# A helical minibinder meets a Nocardiopsis monooxygenase

The starting design is a 67-residue minibinder that lays its third and fourth helices against an antibiotic biosynthesis monooxygenase family protein from Nocardiopsis. Every structure and binding outcome here is a computational prediction, not a measurement.

Target sequence: MLTLIITFTVTGDPDAFVEAQSAVIAHASGFPGFGGSQLHRSLTDPNTYVEVVEWADADAHRAAVADPDFRLRLGEMARHVTASSDRFEPIGAH

Starting binder: MSLEEEIERELKKDEKYLQSEQGIFKIAAIVLRYIEKNGGLSKEEIKEIFEKADKAYERALKAAESR

In silico complex, binder last:
Amino acid sequence: MLTLIITFTVTGDPDAFVEAQSAVIAHASGFPGFGGSQLHRSLTDPNTYVEVVEWADADAHRAAVADPDFRLRLGEMARHVTASSDRFEPIGAH
Amino acid sequence: MSLEEEIERELKKDEKYLQSEQGIFKIAAIVLRYIEKNGGLSKEEIKEIFEKADKAYERALKAAESR
Repeated sequence: MLTLIITFTVTGDPDAFVEAQSAVIAHASGFPGFGGSQLHRSLTDPNTYVEVVEWADADAHRAAVADPDFRLRLGEMARHVTASSDRFEPIGAH
Repeated sequence: MSLEEEIERELKKDEKYLQSEQGIFKIAAIVLRYIEKNGGLSKEEIKEIFEKADKAYERALKAAESR
């Protein structure tokens, strides 16, 4: 299991970002190995969002981000934000 | 300025792009802007543009690792 945790800082309209992010996730859900996503909004900073995304493994994620249509949707979302992220693996047995 | 030069310029601004998912988003945004400027590109042409962008990204990453 590959977990992506992405911090978004909205540079424009937060509603436009959320709509664009929703479209990215809808497109991502059609790829093999997509494990779901949860978008979180900061309770203290209205421009900060955190997304937790699950992929079956790194190969599944790499295949999805290589797709030109998916990459165009990522580009559209990126117009609204700056982002930082890292890749994680689950730990713990719960 | 060529697509490759634009990508390399942007990656030099912040090395974090080179080693994070931010690089993927930044490349996608640059390519989207390039495609919009050129209008009417075929799916094959768009795929080729992303391949060029990927090569530019890999060159920039390799150069940064050598520093």

Helix 3 makes most of the contacts. At one end, the binder's E21 forms a salt bridge with target R87. Next, F25 settles among target I6, L74, M77 and A83, and farther along L32 lies across target G75, E76 and R79. From helix 4, I46 and F50 meet target L72, while D54 pairs with target R71.

Each mutant is built on the current lead, the best design so far. Residues belong to the binder unless identified as the target's.

## The contact face of helix 3

What happens when A29→I and I35→M add hydrophobic reach? Predicted affinity holds about level, and the starting design stays. Both positions go from glancing contact to real packing, I29 on target A78 and M35 on target L72. F25 also picks up target A78, but loses target I6, and A28 leaves target L74. The gains and losses may cancel.

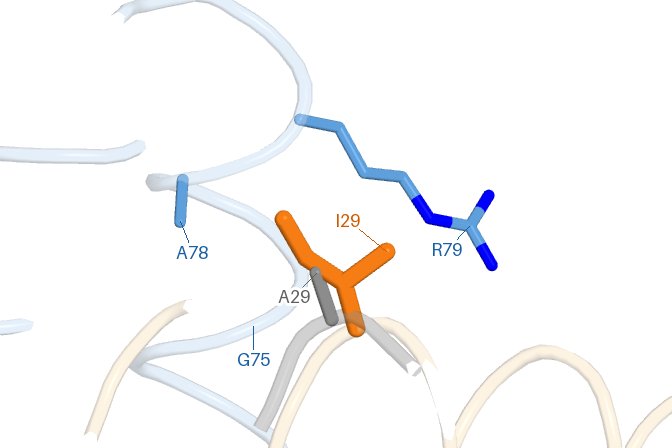
A29→I near target G75, A78 and R79, with the old side chain gray, the new one orange and target residues blue. Each close-up shows one of several predicted models, with close polar atoms joined by dashes; the text follows the consensus of the predictions, so the two can differ.

What about two tyrosines, A28→Y and L32→Y? There is little change in predicted affinity, so neither is kept. The binder does sit differently: position 28 trades target L74 for hydrogen bonds to the target's R71 and V65 backbone, while position 32 moves to target A78 and A83. New hydrogen bonds need not add up to a gain when old packing is surrendered.

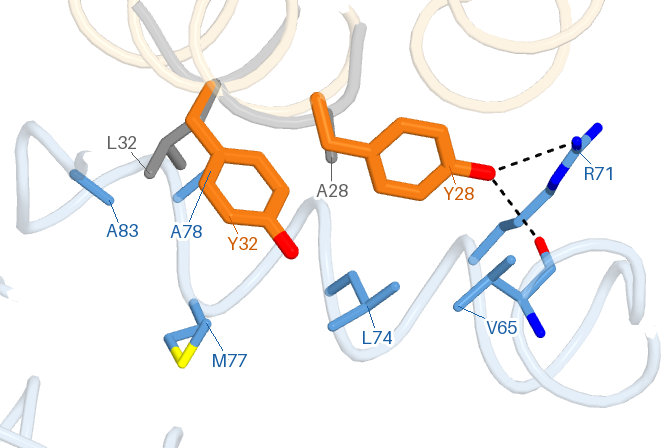
L32→Y and A28→Y among target V65, R71, A78 and A83, with the old binder laid onto the new pose.

How does the pair Q22→I and A28→L fare? Predicted affinity falls, and the mutant cannot be placed reliably on the target. Q22 had rested on target S84, and A28 on target L74. Leucine may crowd a spot that fits alanine, though either mutation could be responsible.

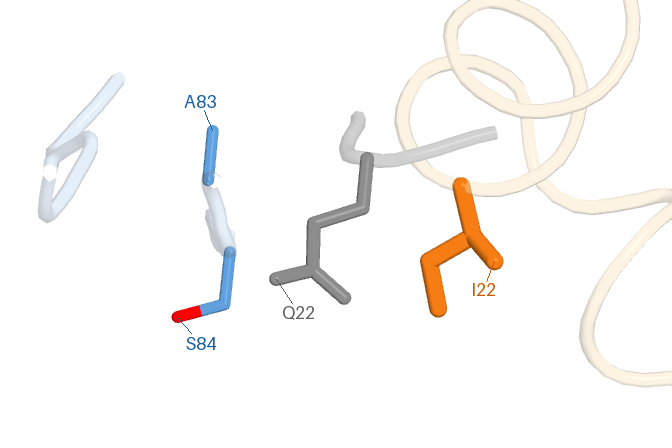
Q22→I beside target A83 and S84.

Does a greasier face, with E21→W, Q22→L, A28→W and K47→V, suit the target? It lowers predicted affinity and leaves the binding geometry uncertain. Tryptophan cannot reproduce E21's salt bridge to target R87, which is one plausible cost among four simultaneous changes.

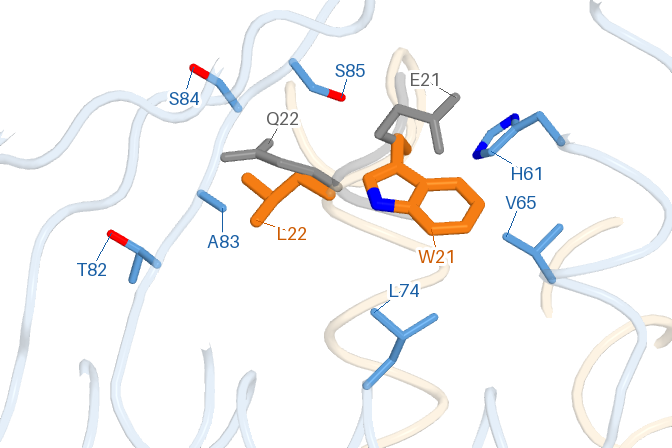
E21→W and Q22→L near target H61, V65, S84 and S85.

What does E21→Q do alone? Predicted affinity drops, with no dependable model of the complex. Glutamine is nearly the shape of glutamate but has no charge, so this clean comparison suggests that the attraction to target R87 helps hold the binder in place.

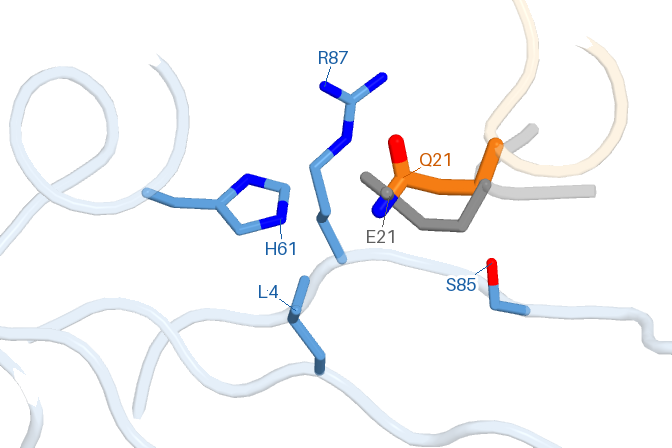
E21→Q with target L4, H61, S85 and R87.

And if E21→Q comes with L32→N? This mutant also falls below the current lead in predicted affinity, and its placement is unresolved. Besides removing the charge, it swaps the leucine lying on target G75, E76 and R79 for a polar side chain that probably covers them less well.

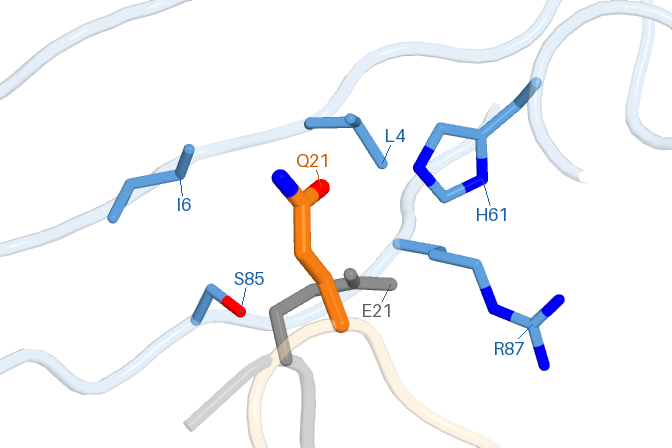
E21→Q surrounded by target L4, I6, H61, S85 and R87.

Where does the set S20→T, Q22→R, F25→Y and L32→Q land? Lower in predicted affinity, without a convincing docked structure. S20 had no steady contact to lose, but F25 occupied a hydrophobic pocket, where a tyrosine hydroxyl could be costly to bury. Its effect cannot be separated from the others.

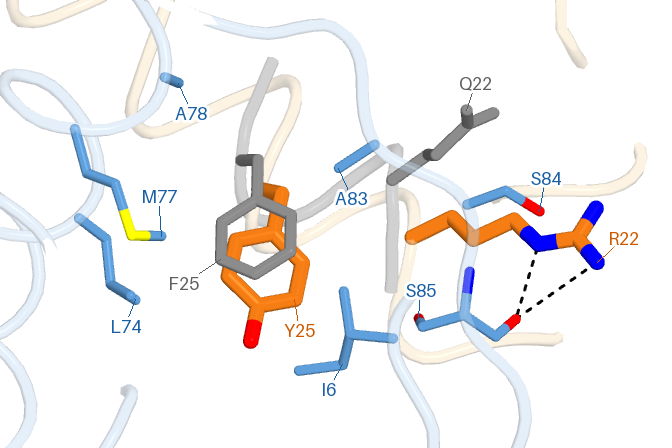
F25→Y and Q22→R near target I6, L74, M77, A83 and S84.

## Where helices 3 and 4 share the surface

What comes of combining A28→L, L32→Y, I35→L and F50→V? Predicted affinity falls sharply, and no clear binding arrangement emerges. The F50 ring had spanned target P68, R71 and L72, a reach that valine is unlikely to match. Extra bulk at position 28 may add to the problem.

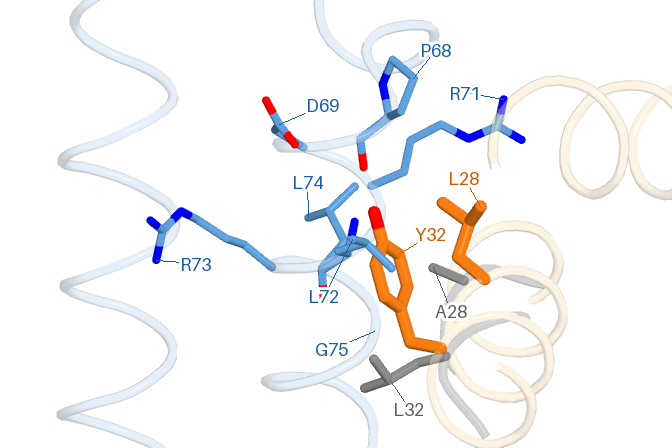
L32→Y and A28→L near target R71, L72, L74 and G75, with the mutant laid onto the earlier design's pose.

How about R33→E together with I46→V? Predicted affinity rises, and this mutant becomes the current lead. The local contacts do not explain why: position 33 has no steady partner before or after, and valine meets target L72 as isoleucine did. Elsewhere, S20 gains a hydrogen bond to target R87 and F25 reaches target A78, perhaps reflecting a small adjustment in fit.

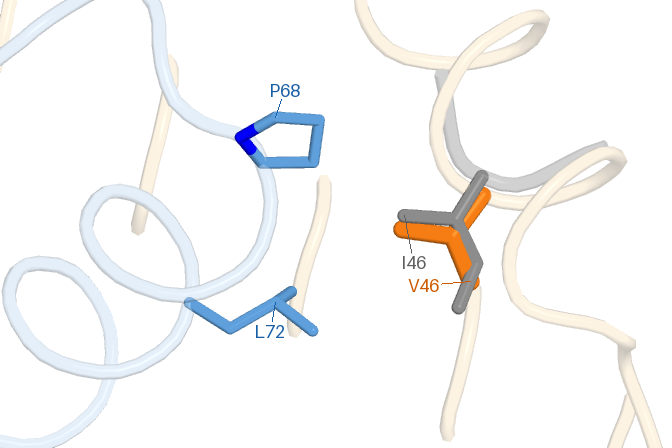
I46→V next to target P68 and L72.

Do the conservative swaps L32→I and F50→Y make a difference? They bring predicted affinity down. The binder shifts, leaving I32 only brushing target A78, R79 and V81, while Y50 abandons the phenylalanine's patch for target R79. I24 and A28 find new packing, but S20 and E21 both lose their links to target R87. Chemically modest changes can disturb the far end of an interface.

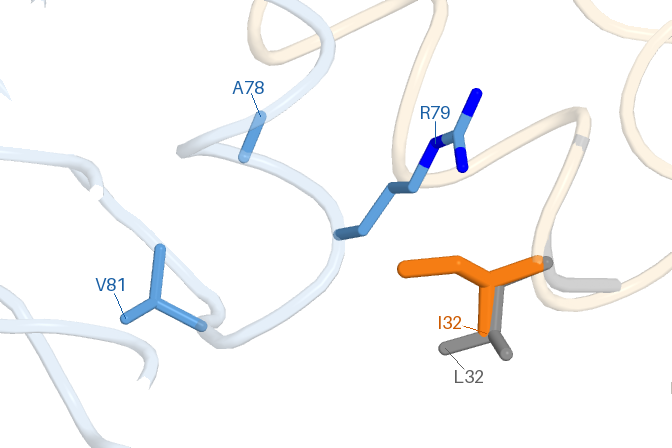
L32→I near target A78, R79 and V81, with the old binder laid onto the new pose.

## The ends of helix 3 and the loop before it

What follows from the tryptophans S20→W and A28→W? A large fall in predicted affinity, with no trustworthy placement of the binder. The loop gives up the serine hydroxyl that bonded to target R87, and a bulky ring replaces the methyl against target L74. Crowding is a reasonable guess.

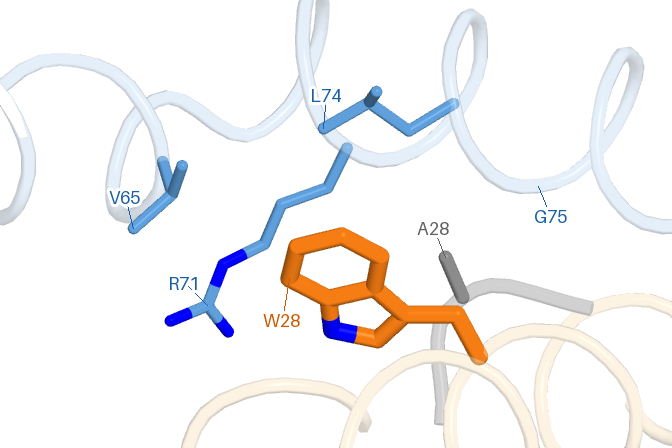
A28→W among target V65, R71, L74 and G75.

How does the design respond to E21→Y and L32→V? Its predicted affinity declines. In the current lead, E21 touches target L4 and S85, hydrogen-bonds to target H61 and pairs with target R87. Tyrosine packs against target I6 and S85 but makes neither polar interaction, and S20 loses its hydrogen bond too. V32 meets target L72 and G75 while giving up the target's E76 and R79.

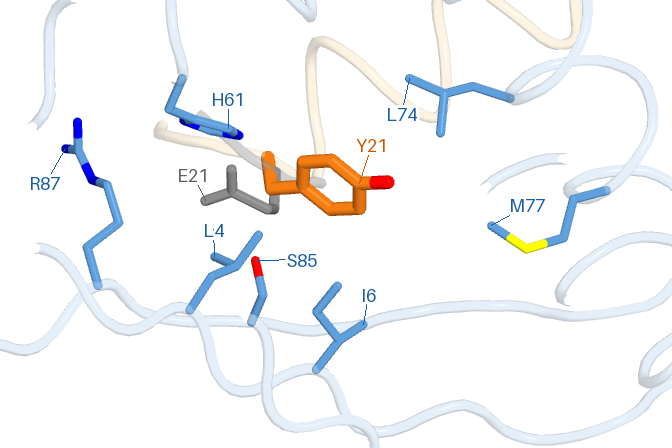
E21→Y with target I6, H61, S85 and R87.

What if E21→R, A29→G, L32→M and E36→R arrive together? Predicted affinity plunges, and the complex is too uncertain to read. Both glutamates had formed salt bridges, E21 with target R87 and E36 with target R79, so the reversals probably turn attraction into repulsion. Glycine may also loosen the helix.

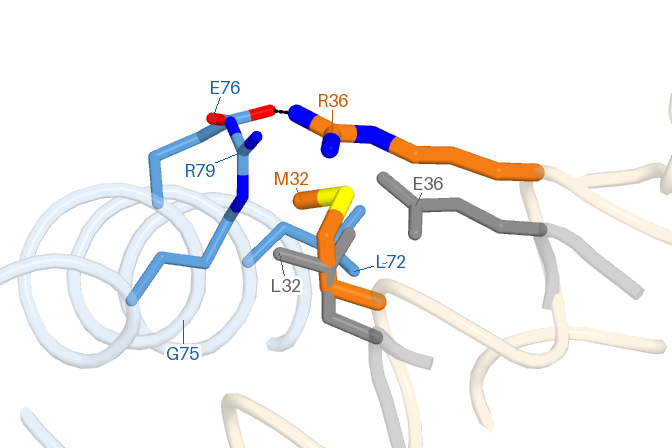
L32→M and E36→R beside target L72, G75, E76 and R79.

What is the effect of K16→R, S20→K, E21→F and F50→Y? The fall in predicted affinity is steep, and the binder finds no well-defined position. K16 had no steady contact, but S20 and E21 both engaged target R87. That arginine would now face a like-charged lysine and an uncharged ring, a likely source of the loss.

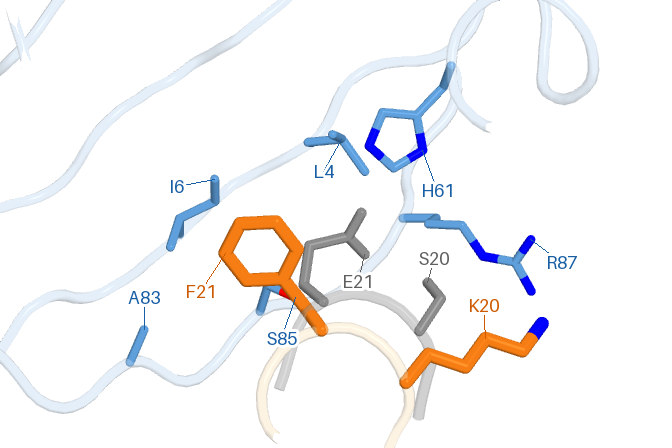
E21→F and S20→K near target L4, H61, S85 and R87.

How do K16→R, E21→H, I27→V and L32→R work out? Predicted affinity goes down. Position 16 still lacks a steady contact, and position 27 still just grazes target R71. H21 offers target R87 a hydrogen bond in place of the salt bridge, and the S20 bond disappears. R32 gains a salt bridge with target E76 but sits near the positive target R79, which may offset the benefit.

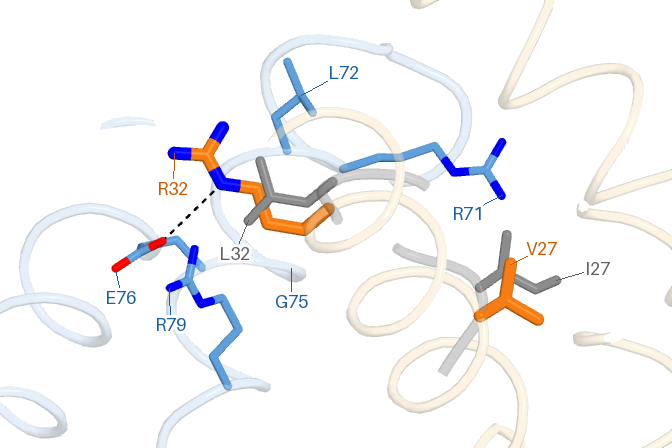
L32→R and I27→V with target R71, G75, E76 and R79.

What does E21→Q alone do in this newer background? Once more, predicted affinity falls. This time the contacts are readable: glutamine keeps the hydrogen bond to target H61 and the packing on target S85, but the salt bridge to target R87 goes, along with S20's bond to it. Shape and hydrogen bonding apparently cannot replace the charge.

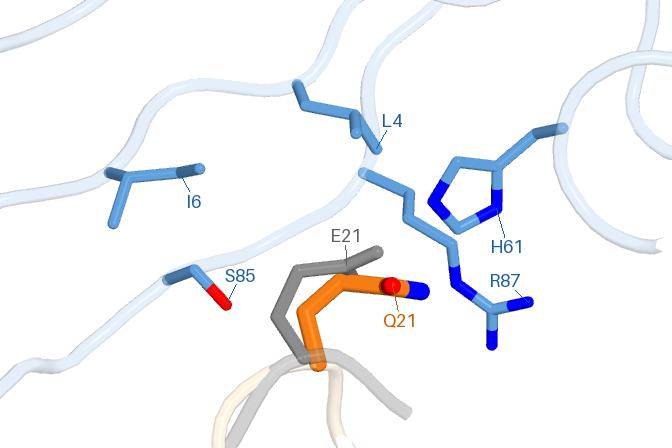
E21→Q amid target L4, I6, H61, S85 and R87.

What about trimming the neighbor, Q22→A? Predicted affinity climbs, and the alanine joins the current lead. Glutamine had packed against target S84 and hydrogen-bonded to target S85, whereas alanine hardly reaches that strand. S20 loses its bond to target R87, but the backbone of E21 gains one to target S85. The smaller side chain may let the start of the helix settle against the strand.

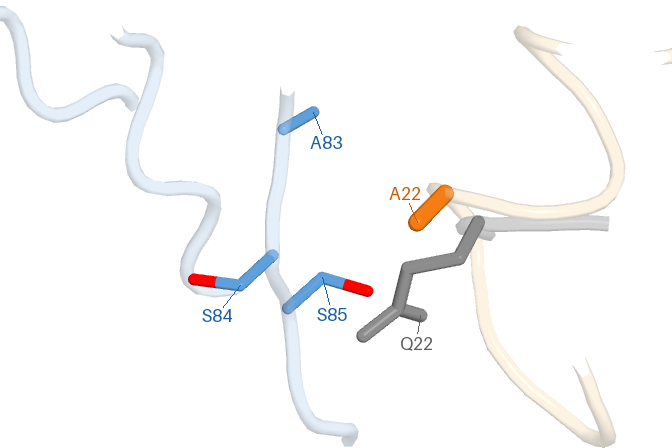
Q22→A beside target A83, S84 and S85.

And what of A29→R, L32→Y, I35→V and K47→E? Together they raise predicted affinity, and all four are carried forward. R29 keeps the contact with target A78 and adds target R79. Y32 covers leucine's old patch plus target L72, which position 35 now packs against too. E47 stays on target P68, while E36 loses its salt bridge to target R79. Broader packing plausibly outweighs that loss, though no single mutation can take the credit.

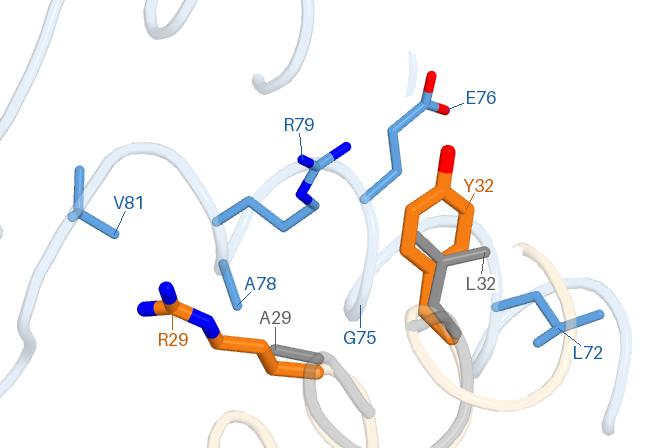
L32→Y and A29→R against target L72, G75, E76, A78 and R79.

## The interface as a whole

That mutant is the best design overall, carrying Q22→A, A29→R, L32→Y, R33→E, I35→V, I46→V and K47→E. Its predicted affinity is far above the start's, and its interface is modelled with confidence.

Final binder: MSLEEEIERELKKDEKYLQSEAGIFKIARIVYEYVEKNGGLSKEEVEEIFEKADKAYERALKAAESR

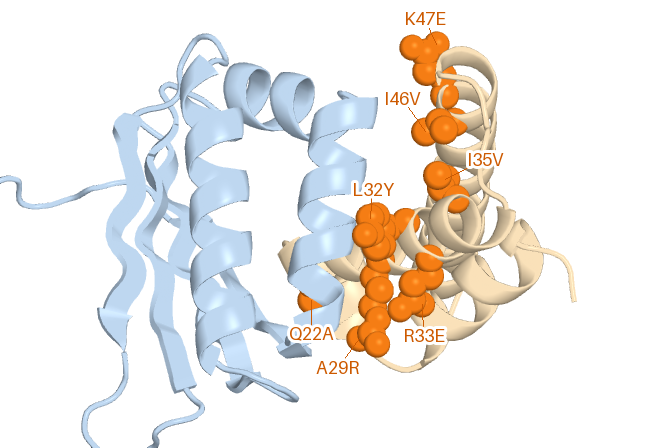
The final complex, with the target pale blue, the binder pale orange and side chains that differ from the start as orange spheres.

What does this target want from a binder? Most clearly, the predictions favor glutamate at position 21, paired with target R87 and hydrogen-bonded to target H61. Every mutant that replaces it loses predicted affinity, including those with only the change to glutamine. Next door, alanine is favored over glutamine at 22, while the S20 hydrogen bond appears dispensable.

In the middle, the favored design keeps hydrophobic side chains: I24 on target V65, F25 among target I6, F8, M77 and A83, and a small A28 on target L74. Helix 4 keeps F50 across target P68, R71 and L72, with an acidic D54 for target R71. The evidence here is softer, since these positions change only in combinations or not at all.

Along the target helix from L72 to R79, the predictions favor broad coverage by R29, Y32 and valines at 35 and 46, with E33 ending up in a salt bridge to target R79. Context matters, because Y32 brings no predicted gain in the mutants that also enlarge position 28.

The changes to avoid are neutralizing or reversing the charge at 21 and, more tentatively, adding bulk at 28 or replacing the phenylalanines at 25 and 50.